The surface this nanobody covered was made of a helix, the strands beside it and some neighbouring loops. It belonged to our target, the [ribosomal protein bS18]-alanine N-acetyltransferase from Cellvibrionales. Every structure and binding outcome I describe was a computer prediction, and none was measured.

The target sequence was: MQLMHLHAVTSIERLVSPGPWNLRQFRDSLKDHNGNVLLVGEYVRGFAIYTVGIEHADLLNIGLEPSFQGQGFGRLLLKSMIWQMPAEIKKIMLEVRVTNWRAIRFYKTMGFKKIDLRKDYYSNSKEQTSESALVMLRLLP

The starting nanobody was: QLQLVESGGGLVQAGGSMRLSCAASRNIATSTVGWHRQAPGKQRELVAKIVRGSTYYADSVKGRFTISRDNTKNTVYLQMNSLKVEDTAVYYCAASLPGELHIYWGQGTQVTVSS

A model of the two together, with the target as the first chain:
């Protein structure tokens, strides 16, 4: 992921995320995280952002343009992300809003399992409310 | 786009050695590169990869296979020693371009190990 991709990535994020990252968050992510884009032709159609820790990787954000969903591209994104990880990484972890059942279903089909629930993890600033996070884990061979 | 072309496959007796080559159409010096294989009736499996200068080997090939890269030739190699019948498969070269989530694949090269 490079600076030239950020407008396309931000546009996809706004379409698919209940709490979308803004352009500044993606720009900061260029320095702090591992970020990759899915190109179809010359166009950005998806992205994945993760960090690599000591024993596990954290999937921080993933997005796929709606017209490309349900066609195996989500599996392709995740396989490519894993492909680029150091061999020492045996686990991928993520947090997802408990109400985002579509994303939870996708992660389950990708081999992630529920391992924890973190109450009041996400803030809904417009409504002055909070939402729990489902913690999910995938083991790598 | 990136094109990968494998070569060096063929027939070899068990205990023998073989070197596979994969020529890339673009610079792959900073790419993740590797080899997968698919035996008849089995799923494609990762054999070896290079990630940021670190190497990975599947347990079934550790100590027998060596992956390397020549950045001046844009070529990835798989040196296969002490070959076993169970190493019989189509071997595929794979690479990613930096910052992209697409894995590019070669057409594959057949390796057949006879007893």
């Amino acid at each position: 992921m490079q600076l030239m991709h950020l407008h396309a990535v931000t546009s996809i994020e706004r379409l698919v995320s209940p709490g979308p990252w803004n352009l500044r968050q993606f720009r900061d992510s260029l320095k702090d995280h591992n970020g990759n884009v899915l190109l179809v032709g010359e166009y950005v159609r998806g992205f994945a952002i993760y960090t690599v820790g000591i024993e596990h990787a954290d999937l921080l954000n993933i997005g796929l343009e709606p017209s490309f969903q349900g066609q195996g591209f989500g599996r392709l994104l995740l396989k490519s992300m894993i492909w680029q990880m150091p061999a020492e990484i045996k686990k991928i972890m993520l947090e997802v809003r408990v109400t985002n059942w579509r994303a939870i279903r996708f992660y389950k089909t990708m081999g992630f399992k529920k391992i924890d629930l973190r109450k009041d993890y996400y803030s809904n600033s417009k409504e002055q409310t909070s939402e729990s996070a489902l913690v999910m884990l995938r083991l790598l061979p | 786009q990136l094109q990968l072309v494998e070569s060096g496959g063929g027939l070899v007796q068990a205990g023998g050695s073989m070197r596979l080559s994969c020529a890339a159409s673009r610079n792959i010096a900073t790419s993740t590169v590797g080899w997968h294989r698919q035996a008849p009736g089995k799923q494609r499996e990762l054999v070896a990869k290079i990630v940021r200068g670190s190497t990975y080997y599947a347990d079934s090939v550790k100590g027998r296979f060596t992956i390397s890269r020549d950045n001046t030739k844009n070529t990835v190699y798989l040196q296969m020693n002490s070959l076993k019948v169970e190493d019989t498969a189509v071997y595929y070269c794979a690479a990613s371009l930096p910052g992209e989530l697409h894995i590019y694949w070669g057409q594959g090269t057949q390796v057949t190990v006879s007893s």

Numbering ran sequentially along each chain, not by an antibody scheme. Each trial mutated the best nanobody so far, which I call the reference.

Trial 1 was His102Asn, in CDR3, where the histidine only grazed the target's Ser80. Relative to the reference, the mutation was predicted to be highly beneficial for binding. The asparagine lay against the target's Leu39 and hydrogen-bonded to its backbone, probably fastening the loop to that strand. This variant became the reference.

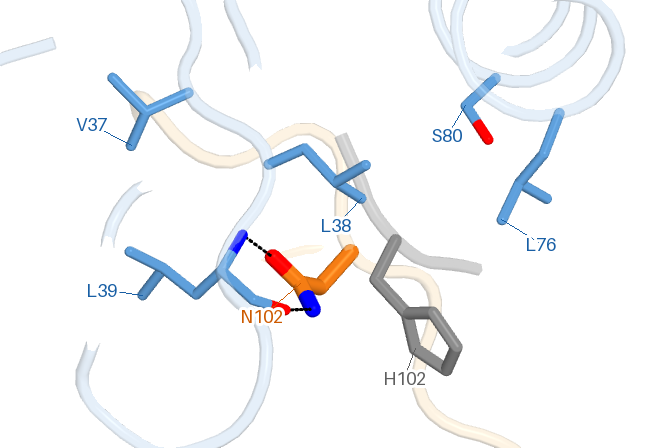
His102Asn, with the old side chain gray, the new one orange, and target residues including Leu39 and Ser80 blue. Only one of the repeated predictions is pictured each time, with dashes for its possible hydrogen bonds; some don't hold up in repeat predictions, and the text doesn't count them.

Trial 2 was Gly99Leu, at a CDR3 glycine whose backbone hydrogen-bonded to the backbones of the target's Met1 and Val37. If I had to sum up the prediction, it would be much worse. Leucine kept those bonds and added contact with the target's Met1 and Gln2, so the contacts did not explain the loss.

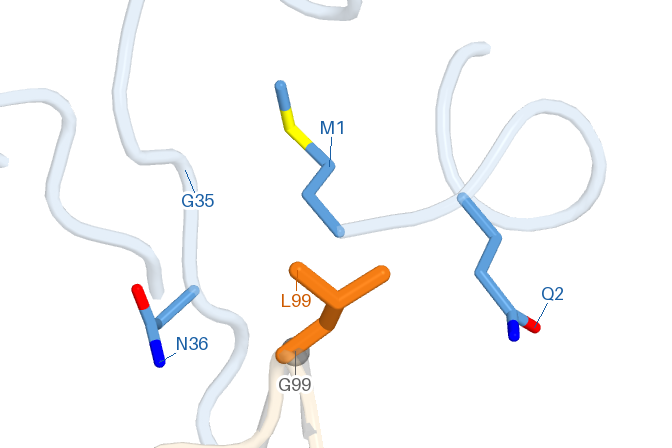
Gly99Leu beside the target's Met1, Gln2 and Asn36.

Trial 3, Thr32Trp, changed a CDR1 residue resting on Trp83 and Gln84 of the target helix. Against the reference, the predicted advantage went to the reference by a wide margin. The tryptophan could not be placed reliably; my guess was that it was too large for the space.

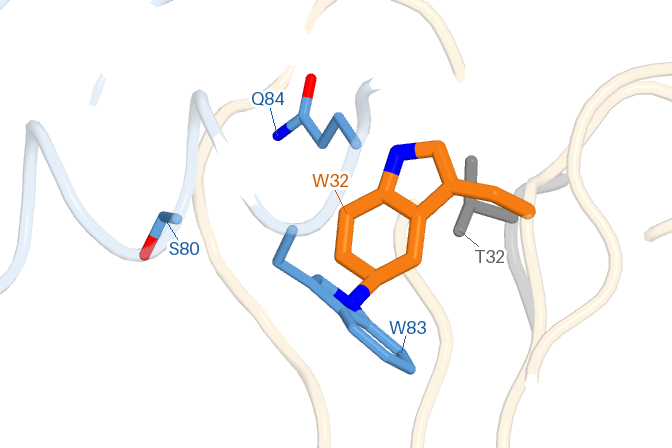
Thr32Trp with the target's Ser80, Trp83 and Gln84.

Trial 4 combined Thr32Leu with Leu101Phe. The threonine touched the target's Trp83 and Gln84, while Leu101 of CDR3 sat in a pocket between the target's strands (Asn36, Val37, Leu38, Phe47) and helix (Leu77, Ser80, Met81). With both in place, predicted binding fell. Leu32 kept the threonine's partners, and Phe101 exchanged the target's Leu38 and Phe47 for Ala48 and Tyr50. This trial alone could not apportion the blame.

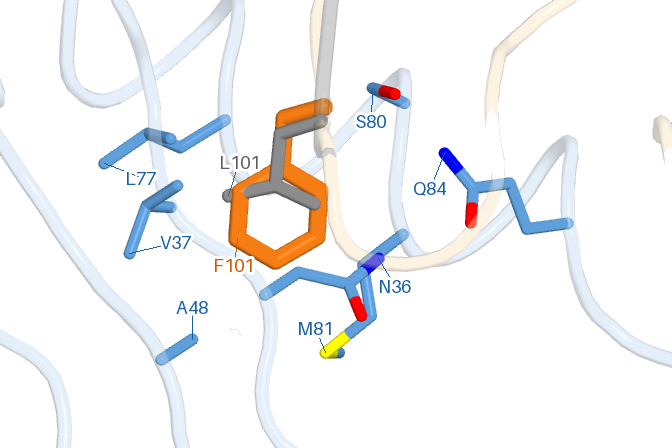
Leu101Phe among the target's Val37, Ala48, Leu77 and Met81.

Trial 5 was Leu101Phe alone, replacing the leucine in that same pocket. It was judged likely to benefit binding. The ring reached the target's Ala48 and Tyr50, giving up Phe47 but keeping Leu38, and the backbone bonds to the target's Val37 and Ser80 held. The larger aromatic side chain probably filled the pocket better, which pointed to Thr32Leu as the previous trial's problem. Phe101 was carried forward.

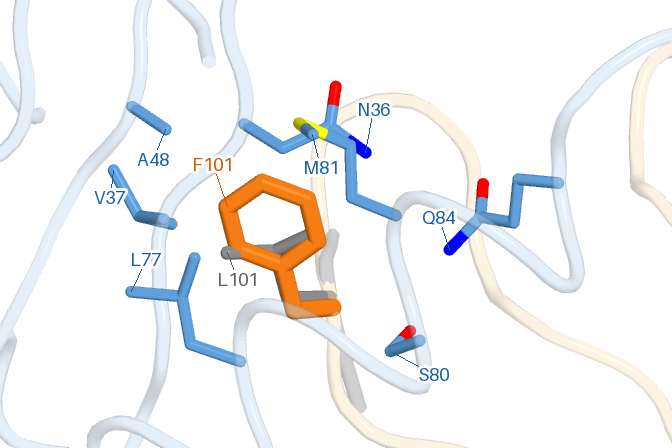
Leu101Phe with the target's Asn36, Ala48, Leu77 and Ser80.

Trial 6 paired Ser54Leu, in CDR2, with Asn102Ile. The serine hydrogen-bonded to the target's Glu88, and the asparagine to the backbone of its Leu39. In brief, the computed verdict was far worse. Leu54 found no stable partner, Ile102 leaned on the target's Leu38, and the binder's Phe101 lost touch with the target's Tyr50 and Met81. Neither new side chain could hydrogen-bond, a plausible cost, though I could not separate their effects.

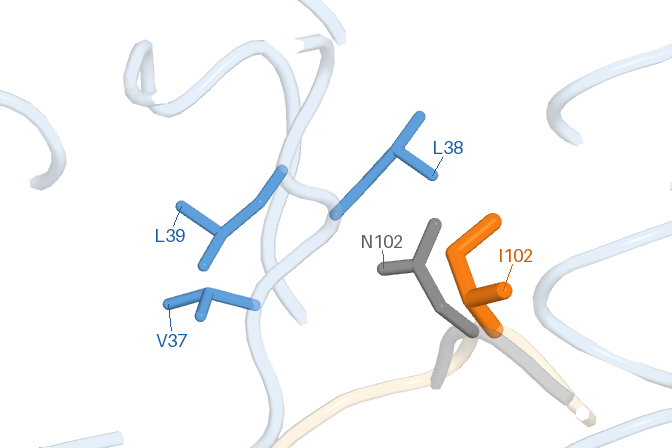
Asn102Ile beside the target's Val37, Leu38 and Leu39.

Trial 7 brought Arg52Ser in CDR2 and Ser96Ala in CDR3. The arginine only brushed the target's Asn34, and Ser96 hydrogen-bonded to the target's Gln84. Against the reference, the predicted advantage went to the variant. Ser52 made no lasting contact, and Ala96 rested on Gln84 without the bond; the binder's Ser54 also lost its bond to the target's Glu88. These contacts offered no clear reason for the gain, and neither mutation could claim it alone. Both entered the reference.

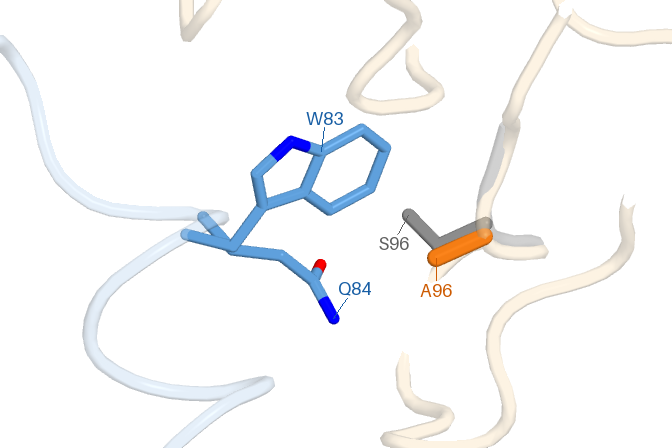
Ser96Ala next to the target's Trp83 and Gln84.

Trial 8, Phe101Leu, removed the ring that reached the target's Ala48 and Tyr50. With leucine back in place, modelled binding fell. It regained the target's Phe47 but lost both of those residues, again suggesting that the ring fitted the pocket better.

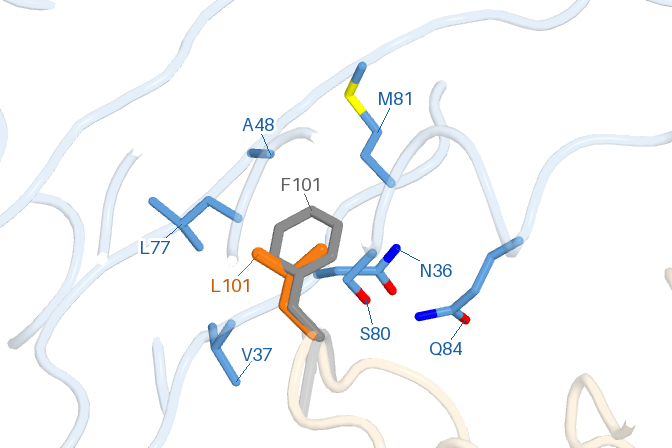
Phe101Leu among the target's Val37, Ala48, Leu77 and Met81.

Trial 9 was Gly99Arg, at the glycine that paired backbone to backbone with the target's Met1 and Val37. It was predicted to be about neutral for binding, and the reference stood. Arginine preserved those bonds and lay against Met1. So glycine did not seem essential; perhaps a flexible, charged side chain was accommodated where the branched, oily leucine was not.

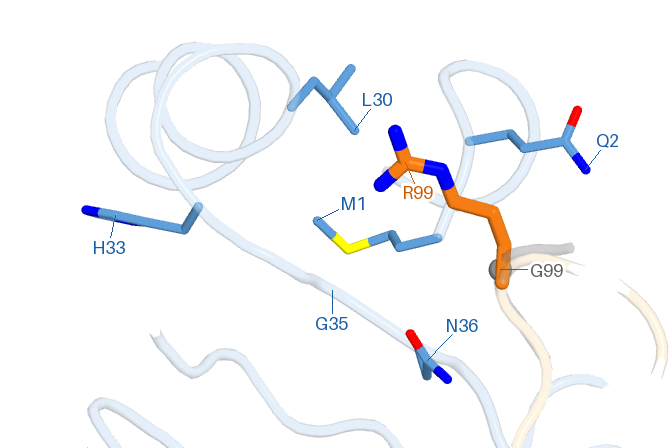
Gly99Arg near the target's Met1, Gln2 and His33.

Trial 10, Asn102His, replaced the asparagine bonded to the backbone of the target's Leu39. In a word, the prediction was worse. Histidine held no consistent contact with the target, supporting the idea that asparagine's hold on the strand mattered.

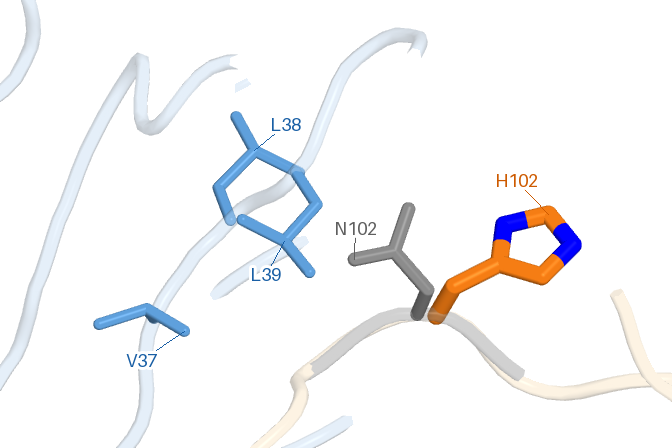
Asn102His beside the target's Val37, Leu38 and Leu39.

Trial 11 was Thr32Leu alone, where threonine met the target's Trp83 and Gln84. In this comparison, the reference had a large computed advantage. Leucine touched the same residues, so the contacts gave no explanation. Taken with the tryptophan result, it suggested that this spot suited something small, and perhaps polar.

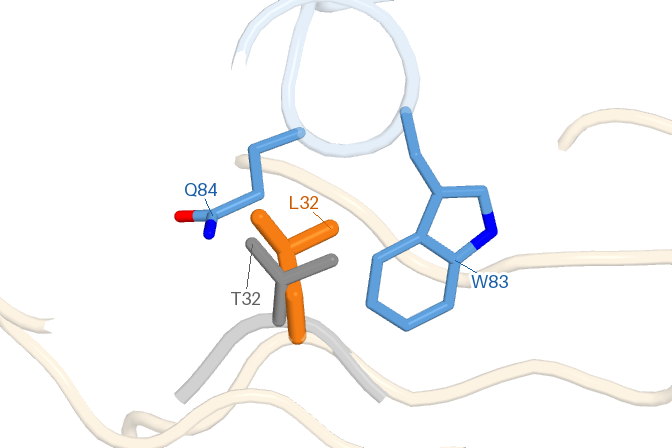
Thr32Leu with the target's Trp83 and Gln84.

Trial 12, Gly34Leu, changed a CDR1 glycine that scarcely reached the target's Trp83. With leucine in place, expected binding dropped. Leucine pressed on that tryptophan, but the binder's Thr32 and Ala94 lost contact with it, as though the added bulk had pushed them away.

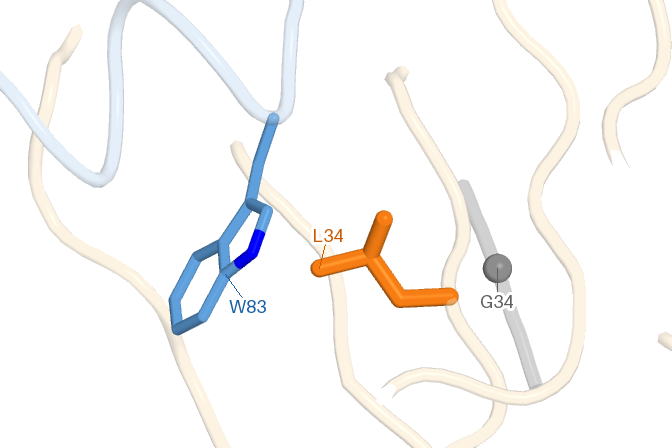
Gly34Leu next to the target's Trp83.

Trial 13 joined Phe101Asn to Ile103Thr. The phenylalanine occupied the pocket, and the isoleucine lay across the target's Ser80 and Trp83. The pair was predicted to be strongly detrimental to binding. Neither new residue could be positioned with confidence, so I could only infer that making both hydrophobic side chains polar had unseated CDR3.

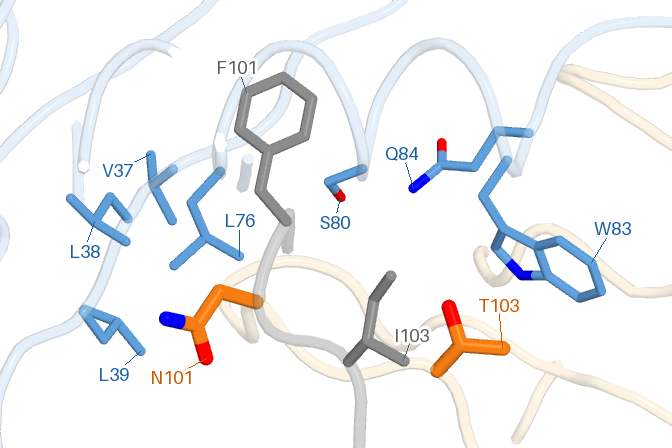
Phe101Asn and Ile103Thr with the target's Val37, Leu38, Ser80 and Trp83.

Trial 14 combined Gly34Asn and Ala96Val. The glycine skimmed the target's Trp83, and the alanine rested on its Gln84. My summary of the prediction would be much worse. Both new side chains contacted Trp83, and valine kept Gln84, but the binder's Val51, Phe101 and Asn102 each lost some packing. Crowding at the helix may have shifted the interface, through either mutation or both.

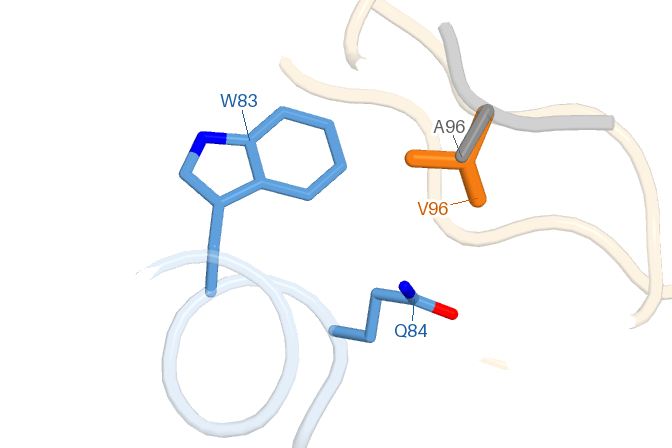
Ala96Val beside the target's Trp83 and Gln84.

Trial 15 was Phe101Asn alone, replacing the ring between the target's strands and helix. The predicted advantage lay with the reference. Asparagine kept the backbone bonds, touched the target's Leu38 and Leu77 and added a hydrogen bond to its Ser80, but left much of the pocket untouched. That bond apparently could not replace hydrophobic packing. The loss was milder than in trial 13, suggesting that Ile103Thr had added a cost there.

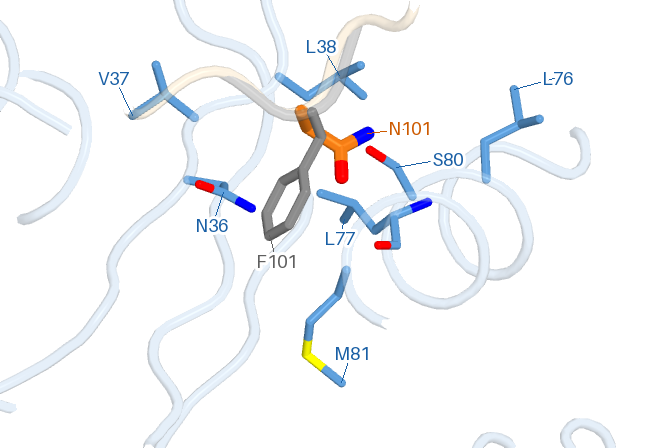
Phe101Asn among the target's Val37, Leu38, Leu77 and Ser80.

Trial 16, Ala95Val, altered a CDR3 residue that hardly met the target's Trp83. With valine in place, computed binding stayed roughly level, and the reference was kept. Valine made equally marginal contact, probably because this side chain lay mostly outside the interface.

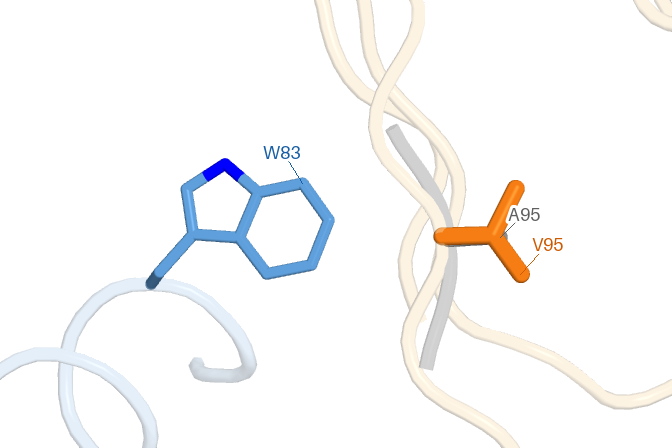
Ala95Val with the target's Trp83.

Trial 17 was Tyr56Phe, where the CDR2 tyrosine rested on the target's Ala87. The mutation was expected to be essentially neutral for binding, and was not carried forward. Phenylalanine made the same contact, so the hydroxyl seemed to contribute little.

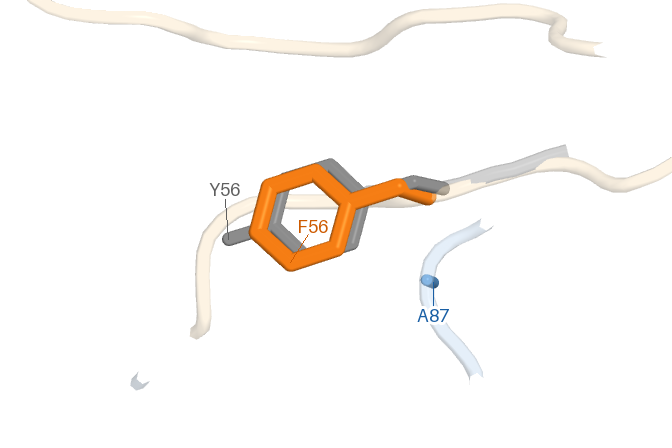
Tyr56Phe beside the target's Ala87.

Trial 18, Ala94Met, changed a CDR3 alanine lying against the target's Trp83. My one word for the modelled outcome would be worse. Methionine still touched Trp83, while the binder's Phe101 lost the target's Leu38. The longer side chain may have nudged the loop out of position.

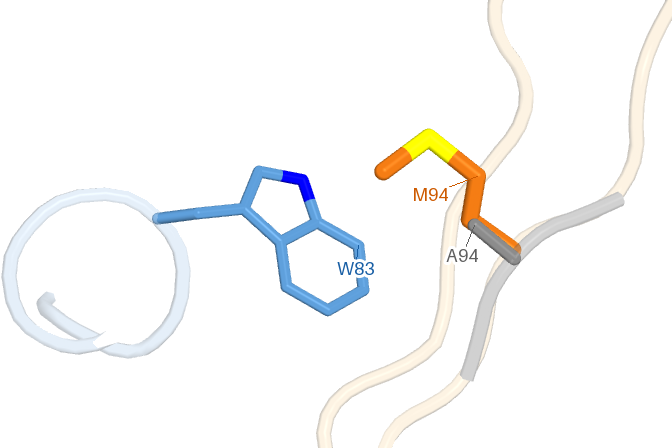
Ala94Met next to the target's Trp83.

The best of the series was therefore the trial 7 variant, carrying Arg52Ser, Ser96Ala, Leu101Phe and His102Asn. It was predicted to bind far better than the start, with a confidently modelled interface.

Its sequence was: QLQLVESGGGLVQAGGSMRLSCAASRNIATSTVGWHRQAPGKQRELVAKIVSGSTYYADSVKGRFTISRDNTKNTVYLQMNSLKVEDTAVYYCAAALPGEFNIYWGQGTQVTVSS

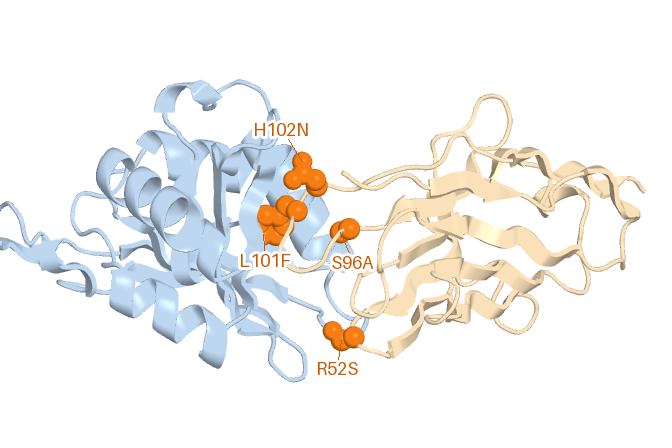
The whole final complex, with the target pale blue, the binder pale orange and the side chains that differ from the start as orange spheres.

So what did this target want? The predictions favored a CDR3 with phenylalanine at 101 to fill the pocket between helix and strands, asparagine at 102 to bond to the backbone of the target's Leu39, and probably a hydrophobic residue at 103. The binder's backbone at 99 and 101 paired with the target's Val37.

Around the target's Trp83 and Gln84, they favored small binder residues: Thr32, Gly34, Ala94 and, less certainly, Ala96. The binder's His36, Lys49 and Val51 also held this region but were never varied, and either tyrosine or phenylalanine served at 56. The things to avoid, by these predictions, were bulk crowding that helix, leucine at 99, a small polar residue in the pocket, and losing the hydrogen bond at 102.